Minibinder design against a NadR/Ttd14 AAA domain-containing protein

The binder covers a surface of helices and loops on a NadR/Ttd14 AAA domain-containing protein from Pseudomonadota. That surface combines nonpolar side chains, including a loop tryptophan, with several acidic residues, some arginines and accessible backbone.

Target sequence: MAGGDDCLLKKKRSIAMNGRVVISGCSGGGKSTLLTELKTRGHTVVEEPGRRIIAEETARGGTALPWVNLAAFLHRAIELALSDHAAATALDGWVFFDRGLIDAASALEALTGEPVLRPLSATHRYHPKMFLAPPWPEIYVTDVDRKHGFDIAVAEYERLAKTYPALGYEMLPLPKTAVAARADFVLSSLIT

Starting binder, 63 residues: QFDEDNYWLMQMMMIRLAQKLAKKNGISLEEAQEKIQKLFQEWVKENPDATLEDFMRALEKFV

Structure prediction before any mutation:
Amino acid sequence: MAGGDDCLLKKKRSIAMNGRVVISGCSGGGKSTLLTELKTRGHTVVEEPGRRIIAEETARGGTALPWVNLAAFLHRAIELALSDHAAATALDGWVFFDRGLIDAASALEALTGEPVLRPLSATHRYHPKMFLAPPWPEIYVTDVDRKHGFDIAVAEYERLAKTYPALGYEMLPLPKTAVAARADFVLSSLIT
Amino acid sequence: QFDEDNYWLMQMMMIRLAQKLAKKNGISLEEAQEKIQKLFQEWVKENPDATLEDFMRALEKFV
Repeated sequence: MAGGDDCLLKKKRSIAMNGRVVISGCSGGGKSTLLTELKTRGHTVVEEPGRRIIAEETARGGTALPWVNLAAFLHRAIELALSDHAAATALDGWVFFDRGLIDAASALEALTGEPVLRPLSATHRYHPKMFLAPPWPEIYVTDVDRKHGFDIAVAEYERLAKTYPALGYEMLPLPKTAVAARADFVLSSLIT
Repeated sequence: QFDEDNYWLMQMMMIRLAQKLAKKNGISLEEAQEKIQKLFQEWVKENPDATLEDFMRALEKFV
């Protein structure tokens, strides 16, 4: 019975290879709220590498912080993202990554010019569909002192929107809707 | 002054400023990054309560 056993093997292989889903995008676009909702629904969420590194370096008085040594910080972010990617291999079901390897490696490559992104991406794949939080002016803090922050957030989104497809991913912009509907969009997109 | 939610924007800003400085002054990207990092560290010492927007306004004058 080829259909039964072969179907189970394809199902297991597909889940094991592609259960790692990246959610990235611009700051202030509601990404953190979405990841909290997915966690509340019972899915595994991997916390952003940068936040974990900042907490660790601050506690030990270290210097691998974005405002102290950005290159060192980005090298640490890549190391942690690689560890997170490997650890997710043992998990069943969806594992949602609050940013990941591509985010950190593309930032380091932009900073240093060293072509690290393609080799790392080629050997460490995520689920082919990934999600980007677009710039969302209606929820972004909109006083005159925050204008430069929003322009940077737009540029961040535009860079990521080019980077992920160039690496073979299908980039799906998150709808500008309530968080429950955003989570529904993510989960329904993954089963089609 | 800088929190976990704003660090990603700050790193994007520093990368963009380094690229602009390298082009403007005809120096390597590595050399520009080092200069921007030094300016930021010095500015933070003098402005411990500053926000990301404060830093961006200050650095527009350098680049």

The binder's first helix supplies much of the starting interface, with support from its N-terminal segment and two further helices. All structures and outcomes here are predictions from a computer model, plausible but not measured. Each step makes one or more swaps in the working design, the best binder up to that point, and is compared with it.

Step 1. The E4A variant should bind the target more tightly than the working design, here the starting sequence. Position 4 lies in the loop before the binder's first helix, and both glutamate and alanine rest against target R51 and I54. Nearby, binder M12 gains target I152 and binder M14 gains target L70, while binder L9 trades target S27 and A153 for G149. The glutamate forms no salt bridge with R51, so a small neutral residue may give up little while letting the helix settle. E4A is carried forward.

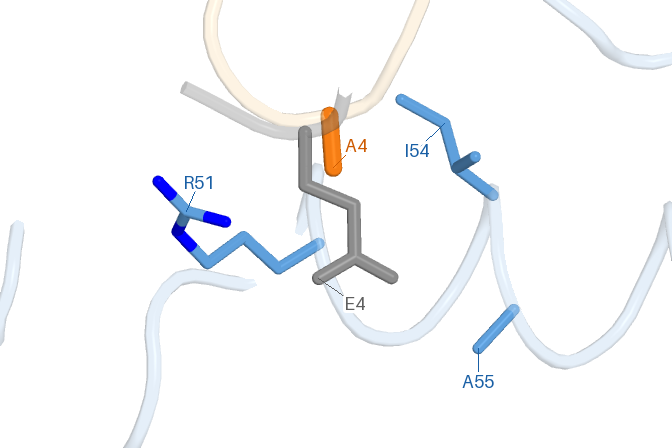
E4A beside target R51, I54 and A55, with the old side chain gray, the new one orange and the target's residues blue. Each close-up shows one of several predicted models, with close polar atoms joined by dashes; the discussion ignores those that don't recur across predictions.

Step 2. E53M, when placed in the working design, unfavorably shifts predicted binding. In the binder's third helix, E53 lies against target H148 and close to the like charge of target D145. Methionine removes that repulsion and touches target D145 and G149, but leaves H148. Binder A4, L9 and M12 also lose packing, which may outweigh new polar links from binder R57 and E60. The swap is dropped.

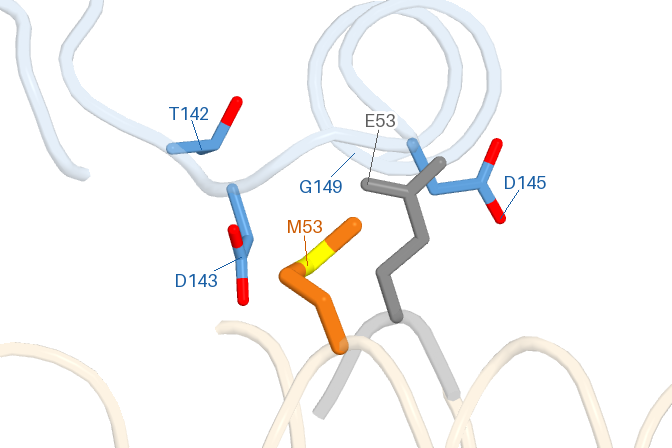
E53M near target D143, D145 and G149, with the old binder laid onto the new pose.

Step 3. Per the model, binding after F40Q moves downward relative to the working design. F40, in the binder's second helix, sets its ring against target W67. Glutamine instead hydrogen-bonds to the backbone of that tryptophan and touches target V68. Binder L52 and F55 now reach W67, but neither they nor the new bond appear to replace the aromatic contact. F40 stays.

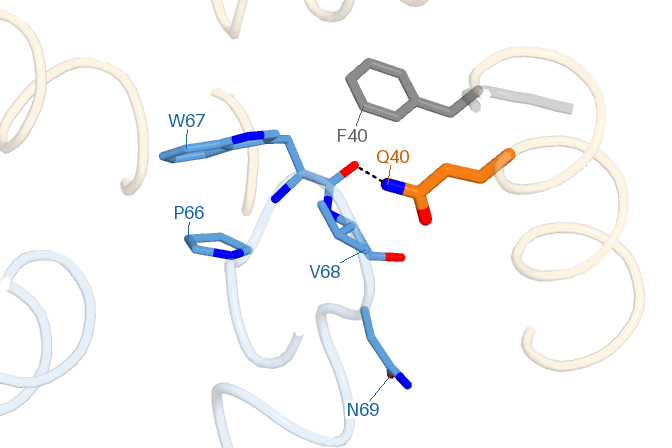
F40Q beside target P66, W67, V68 and N69.

Step 4. In the M56D variant, the binder's hold on the target is predicted to be stronger. Methionine at this third-helix position simply leans on target H148, whereas aspartate keeps the contact and adds a hydrogen bond. Binder T51 also gains a hydrogen bond to target D145. A histidine ring can donate a hydrogen bond to a carboxylate, which plausibly makes aspartate the better partner. M56D joins the working design.

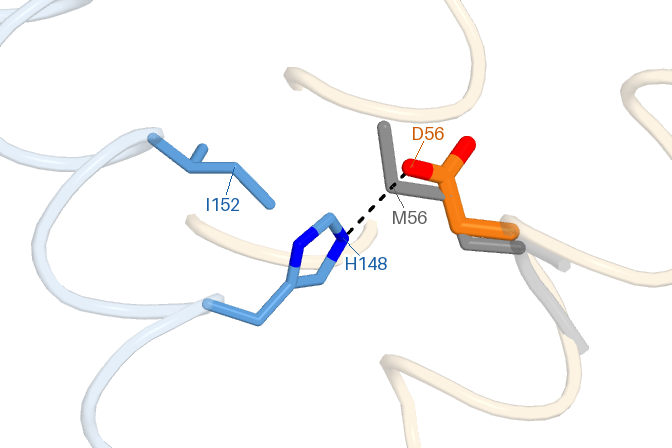
M56D next to target H148 and I152.

Step 5. M12L vs. the working design: equivalent in predicted binding. Both side chains reach from the binder's first helix to target I152 and E156, so leucine seems to supply much the same nonpolar surface. Binder W8 meanwhile moves its hydrogen bond from target S27 to E156 with no evident net effect. M12 is retained.

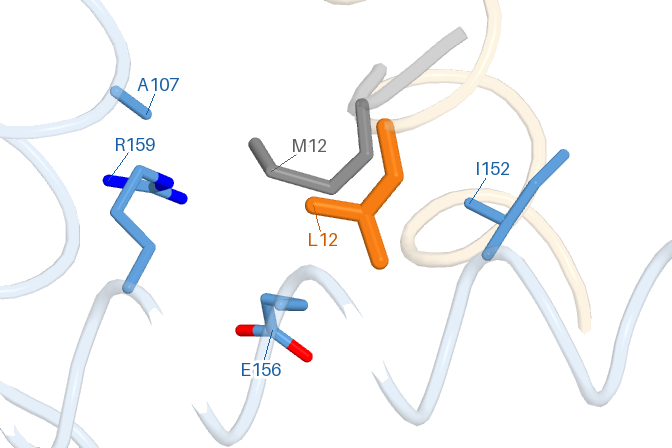
M12L among target A107, I152, E156 and R159.

Step 6. The A4D/T51H variant should bind less tightly than the working design. Both positions are in binder loops. D4 forms a salt bridge with target R51, but binder D5 loses its own, so the arginine only changes partners. H51 has no lasting contact with the target, where threonine hydrogen-bonds to target D145. Either swap could account for the decline, and neither is kept.

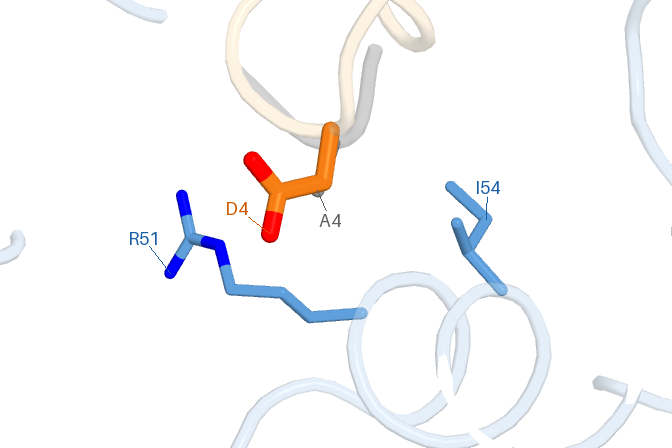
A4D beside target R51 and I54.

Step 7. M13R/D56E, when placed in the working design, shifts computed binding very unfavorably. In the binder's first helix, R13 keeps methionine's contact with target I152 and also reaches target H148. Binder E56, one carbon longer than aspartate, loses both the hydrogen bond and the packing with that histidine. The glutamate may be too long, or the arginine may intrude on the pairing; the two effects cannot be separated. Both swaps are dropped.

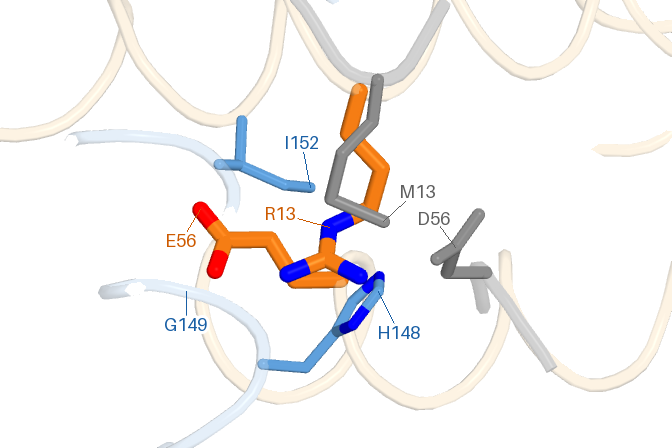
M13R/D56E near target H148, G149 and I152.

Step 8. Per the model, L29F moves binding downward from the working design. At this second-helix position, leucine and phenylalanine both sit against the target loop at T112 and G113. The larger, stiffer ring finds no new partner and may fit less comfortably, though the contacts themselves do not explain the loss. L29 stays.

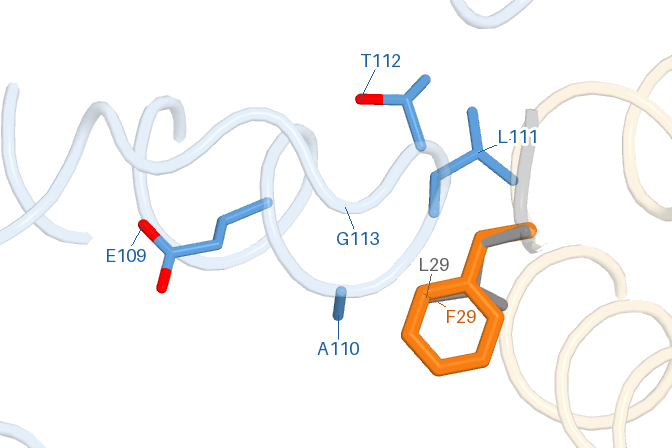
L29F against the target stretch from E109 to G113.

Step 9. In the Q37E variant, the binder's modelled hold on the target is far weaker. Q37, in the binder's second helix, touches target V68 and hydrogen-bonds to the backbone of target L70. Glutamate keeps the bond but loses the V68 contact. Because the two side chains are nearly the same shape, the likely cost is chemical: a charge is partly removed from water with no positive partner to compensate. Q37 is retained.

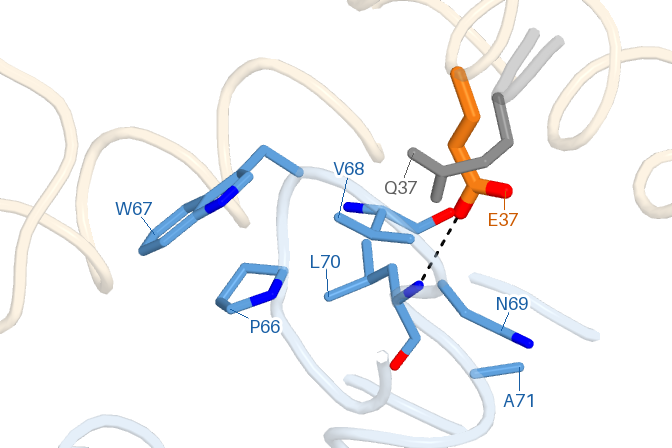
Q37E beside target W67, V68, N69 and L70.

Step 10. Q11M vs. the working design: equivalent, by prediction. From the binder's first helix, glutamine touches target L70, and methionine extends this to target F73 and L74. A nonpolar side chain looks well suited to that patch, and the contacts leave unexplained why the wider reach brings no gain. Q11 stays.

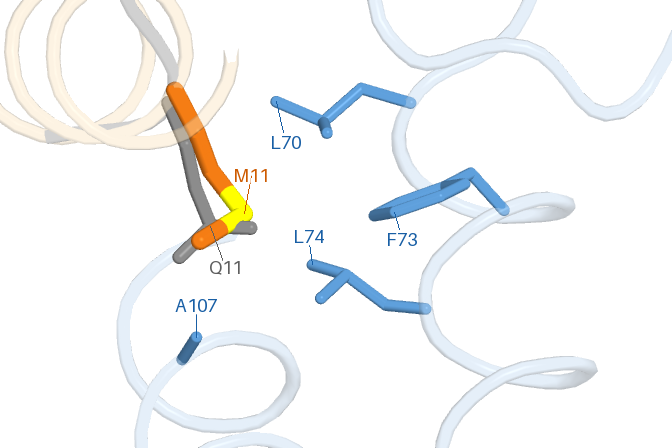
Q11M among target L70, F73, L74 and A107.

Step 11. The M10F/E53R variant should bind the target more tightly than the working design. F10, in the binder's first helix, keeps methionine's contacts with target P66 and W67, both natural partners for an aromatic ring. Binder R53 removes the like charge near target D145 and, leaving target H148, hydrogen-bonds to the backbone of target D143 and lies along V144. Binder Y7 and Q41 gain contacts with target W67, and binder M13 with target V144. Ring packing and a better charge match may both help, but neither swap is tested alone. Both are carried forward.

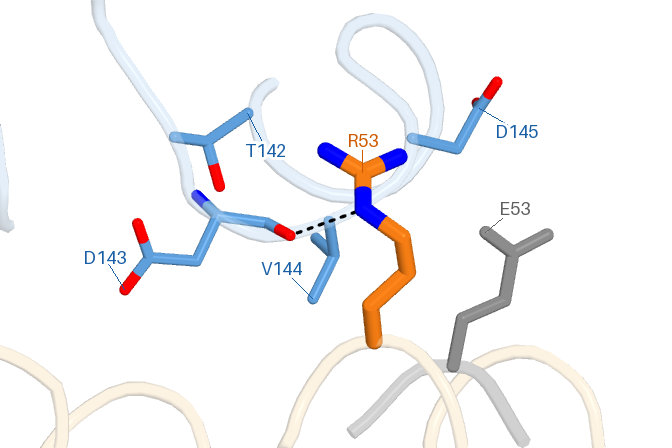
E53R beside target T142, D143, V144 and D145, with the old binder laid onto the new pose.

Step 12. I15L, when placed in the working design, unfavorably shifts expected binding. Both isomers project from the binder's first helix onto target A107, A110 and L111. Elsewhere some packing is gained, but binder M13 loses target V144, and binder E30 and Q41 lose hydrogen bonds to the target backbone. Moving the side chain's branch point may change how the whole binder seats. I15 is retained.

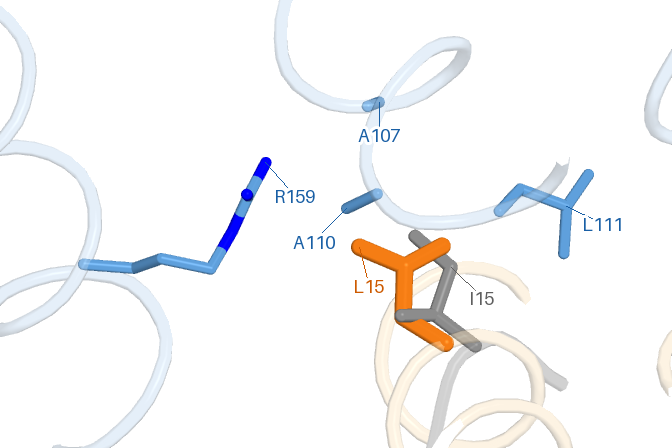
I15L against target A107, A110 and L111.

Step 13. Per the model, binding after Q11F/Q19D moves sharply downward relative to the working design. Both swaps are in the binder's first helix. F11 reaches beyond target L70 to L74 and A107, while D19 loses glutamine's hydrogen bond to the backbone of target A110. Between them, binder I15 comes away from target A107 and A110. The ring may displace I15, and aspartate lacks the amide's hydrogen-bond donor, but the blame cannot be divided. Neither swap is kept.

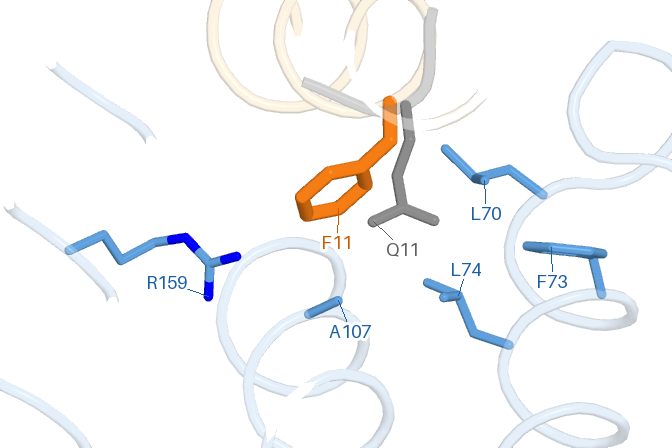
Q11F among target L70, F73, L74 and A107.

Step 14. In the R16E variant, the binder's predicted hold on the target is essentially unchanged. Arginine at this first-helix position rests on target I152, whereas glutamate only grazes target H148 and I152. Tolerance of a full charge reversal suggests that the position contributes little. R16 stays.

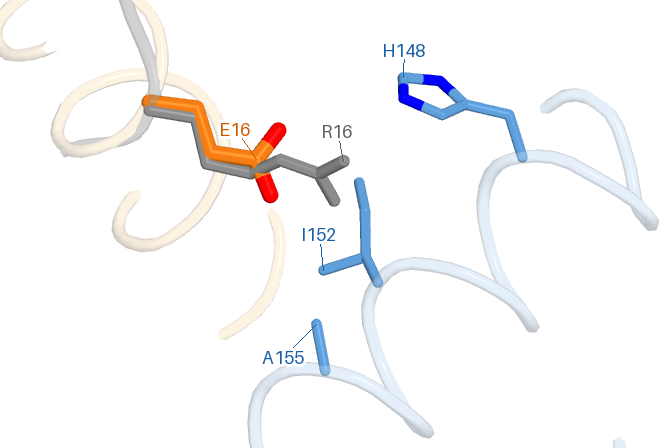
R16E near target H148, I152 and A155.

Step 15. E30D vs. the working design: equivalent in computed binding. This second-helix residue bonds through its own backbone to the backbone of target T112, an interaction that survives the swap. The shorter side chain no longer sits near the like charge of target E114, but that repulsion is apparently minor. E30 is retained.

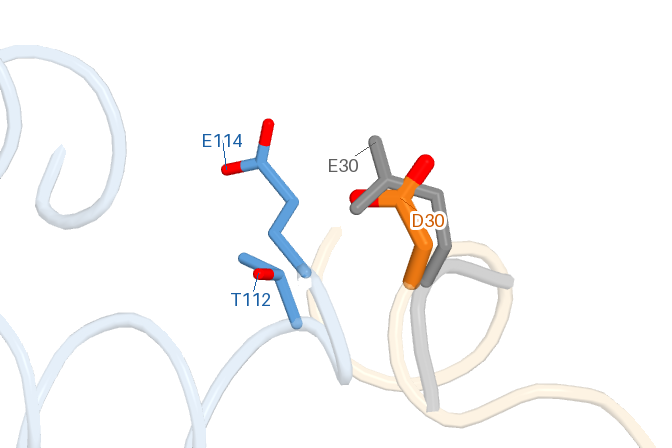
E30D beside target T112 and E114.

Step 16. The N6D/F10Y variant should bind less tightly than the working design. N6, in the loop before the binder's first helix, hydrogen-bonds to target D143. Aspartate loses that contact, as might be expected when one carboxylate faces another. Binder Y10 still lies on target P66 and W67, though binder Y7 loses W67 and binder M13 loses target V144. The new charge is a plausible cause, but the added hydroxyl cannot be ruled out. Both swaps are dropped.

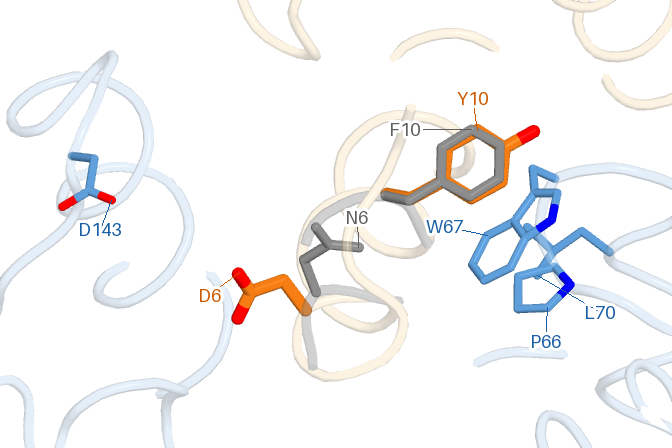
N6D/F10Y with target P66, W67, L70 and D143.

Step 17. L29I, when placed in the working design, leaves predicted binding about where it was. Leucine sits against target T112 and G113, while isoleucine only brushes the target from A110 to G113. Binder Q19, E30 and Q37 also lose hydrogen bonds to the target backbone. The contacts do not explain why these losses cost so little. L29 stays.

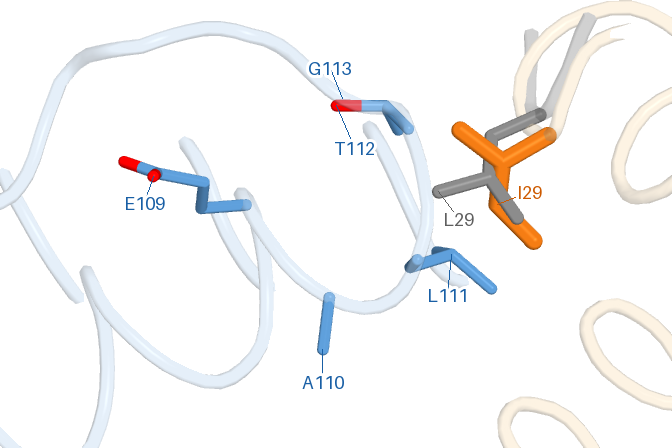
L29I beside target A110, L111, T112 and G113.

The best design overall is the one from step 11, carrying E4A/M10F/E53R/M56D. It is predicted to bind far better than the starting binder, and its interface is modelled with confidence.

Final binder: QFDADNYWLFQMMMIRLAQKLAKKNGISLEEAQEKIQKLFQEWVKENPDATLRDFDRALEKFV

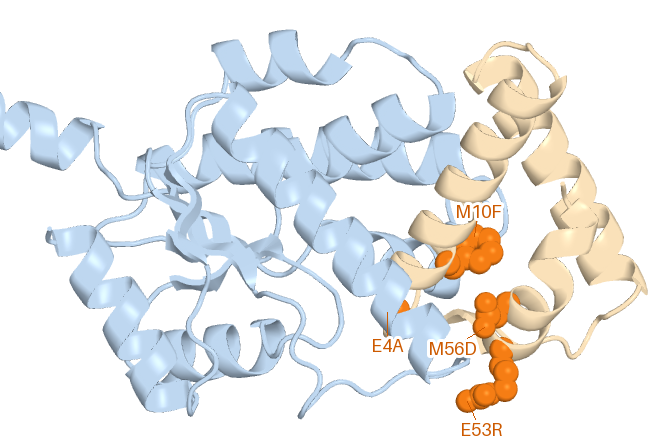
The whole final complex, with the target pale blue, the binder pale orange and the side chains that differ from the start as orange spheres.

The predictions favor a binder that surrounds target P66 and W67 with aromatic rings, supplied here by binder F2, Y7, F10 and F40. Of these, F40 has the most direct support, since glutamine there fares worse despite adding a hydrogen bond. Along the first helix, binder L9, M12 and M13 cover target I152, with leucine acceptable at 12, and isoleucine is preferred to leucine at binder position 15, against target A107, A110 and L111. Binder D5, Y7 and W8 make polar links to target R51, E48 and E156 respectively, although no swap tests them.

Around this core, the model favors a small neutral residue at binder position 4, aspartate at 56 facing target H148, and arginine at 53 by the acidic target loop from D143 to D145, the last seen only together with F10. It also favors a neutral amide at binder position 37 and, on the less certain evidence of paired swaps, at 6 and 19. Binder positions 16 and 30 tolerate the swaps tried, and extra nonpolar contact from position 11 shows no benefit.

The predictions argue against turning those amides into acids, placing phenylalanine at binder position 29 or methionine at 53, and making changes that separate binder D56 from target H148.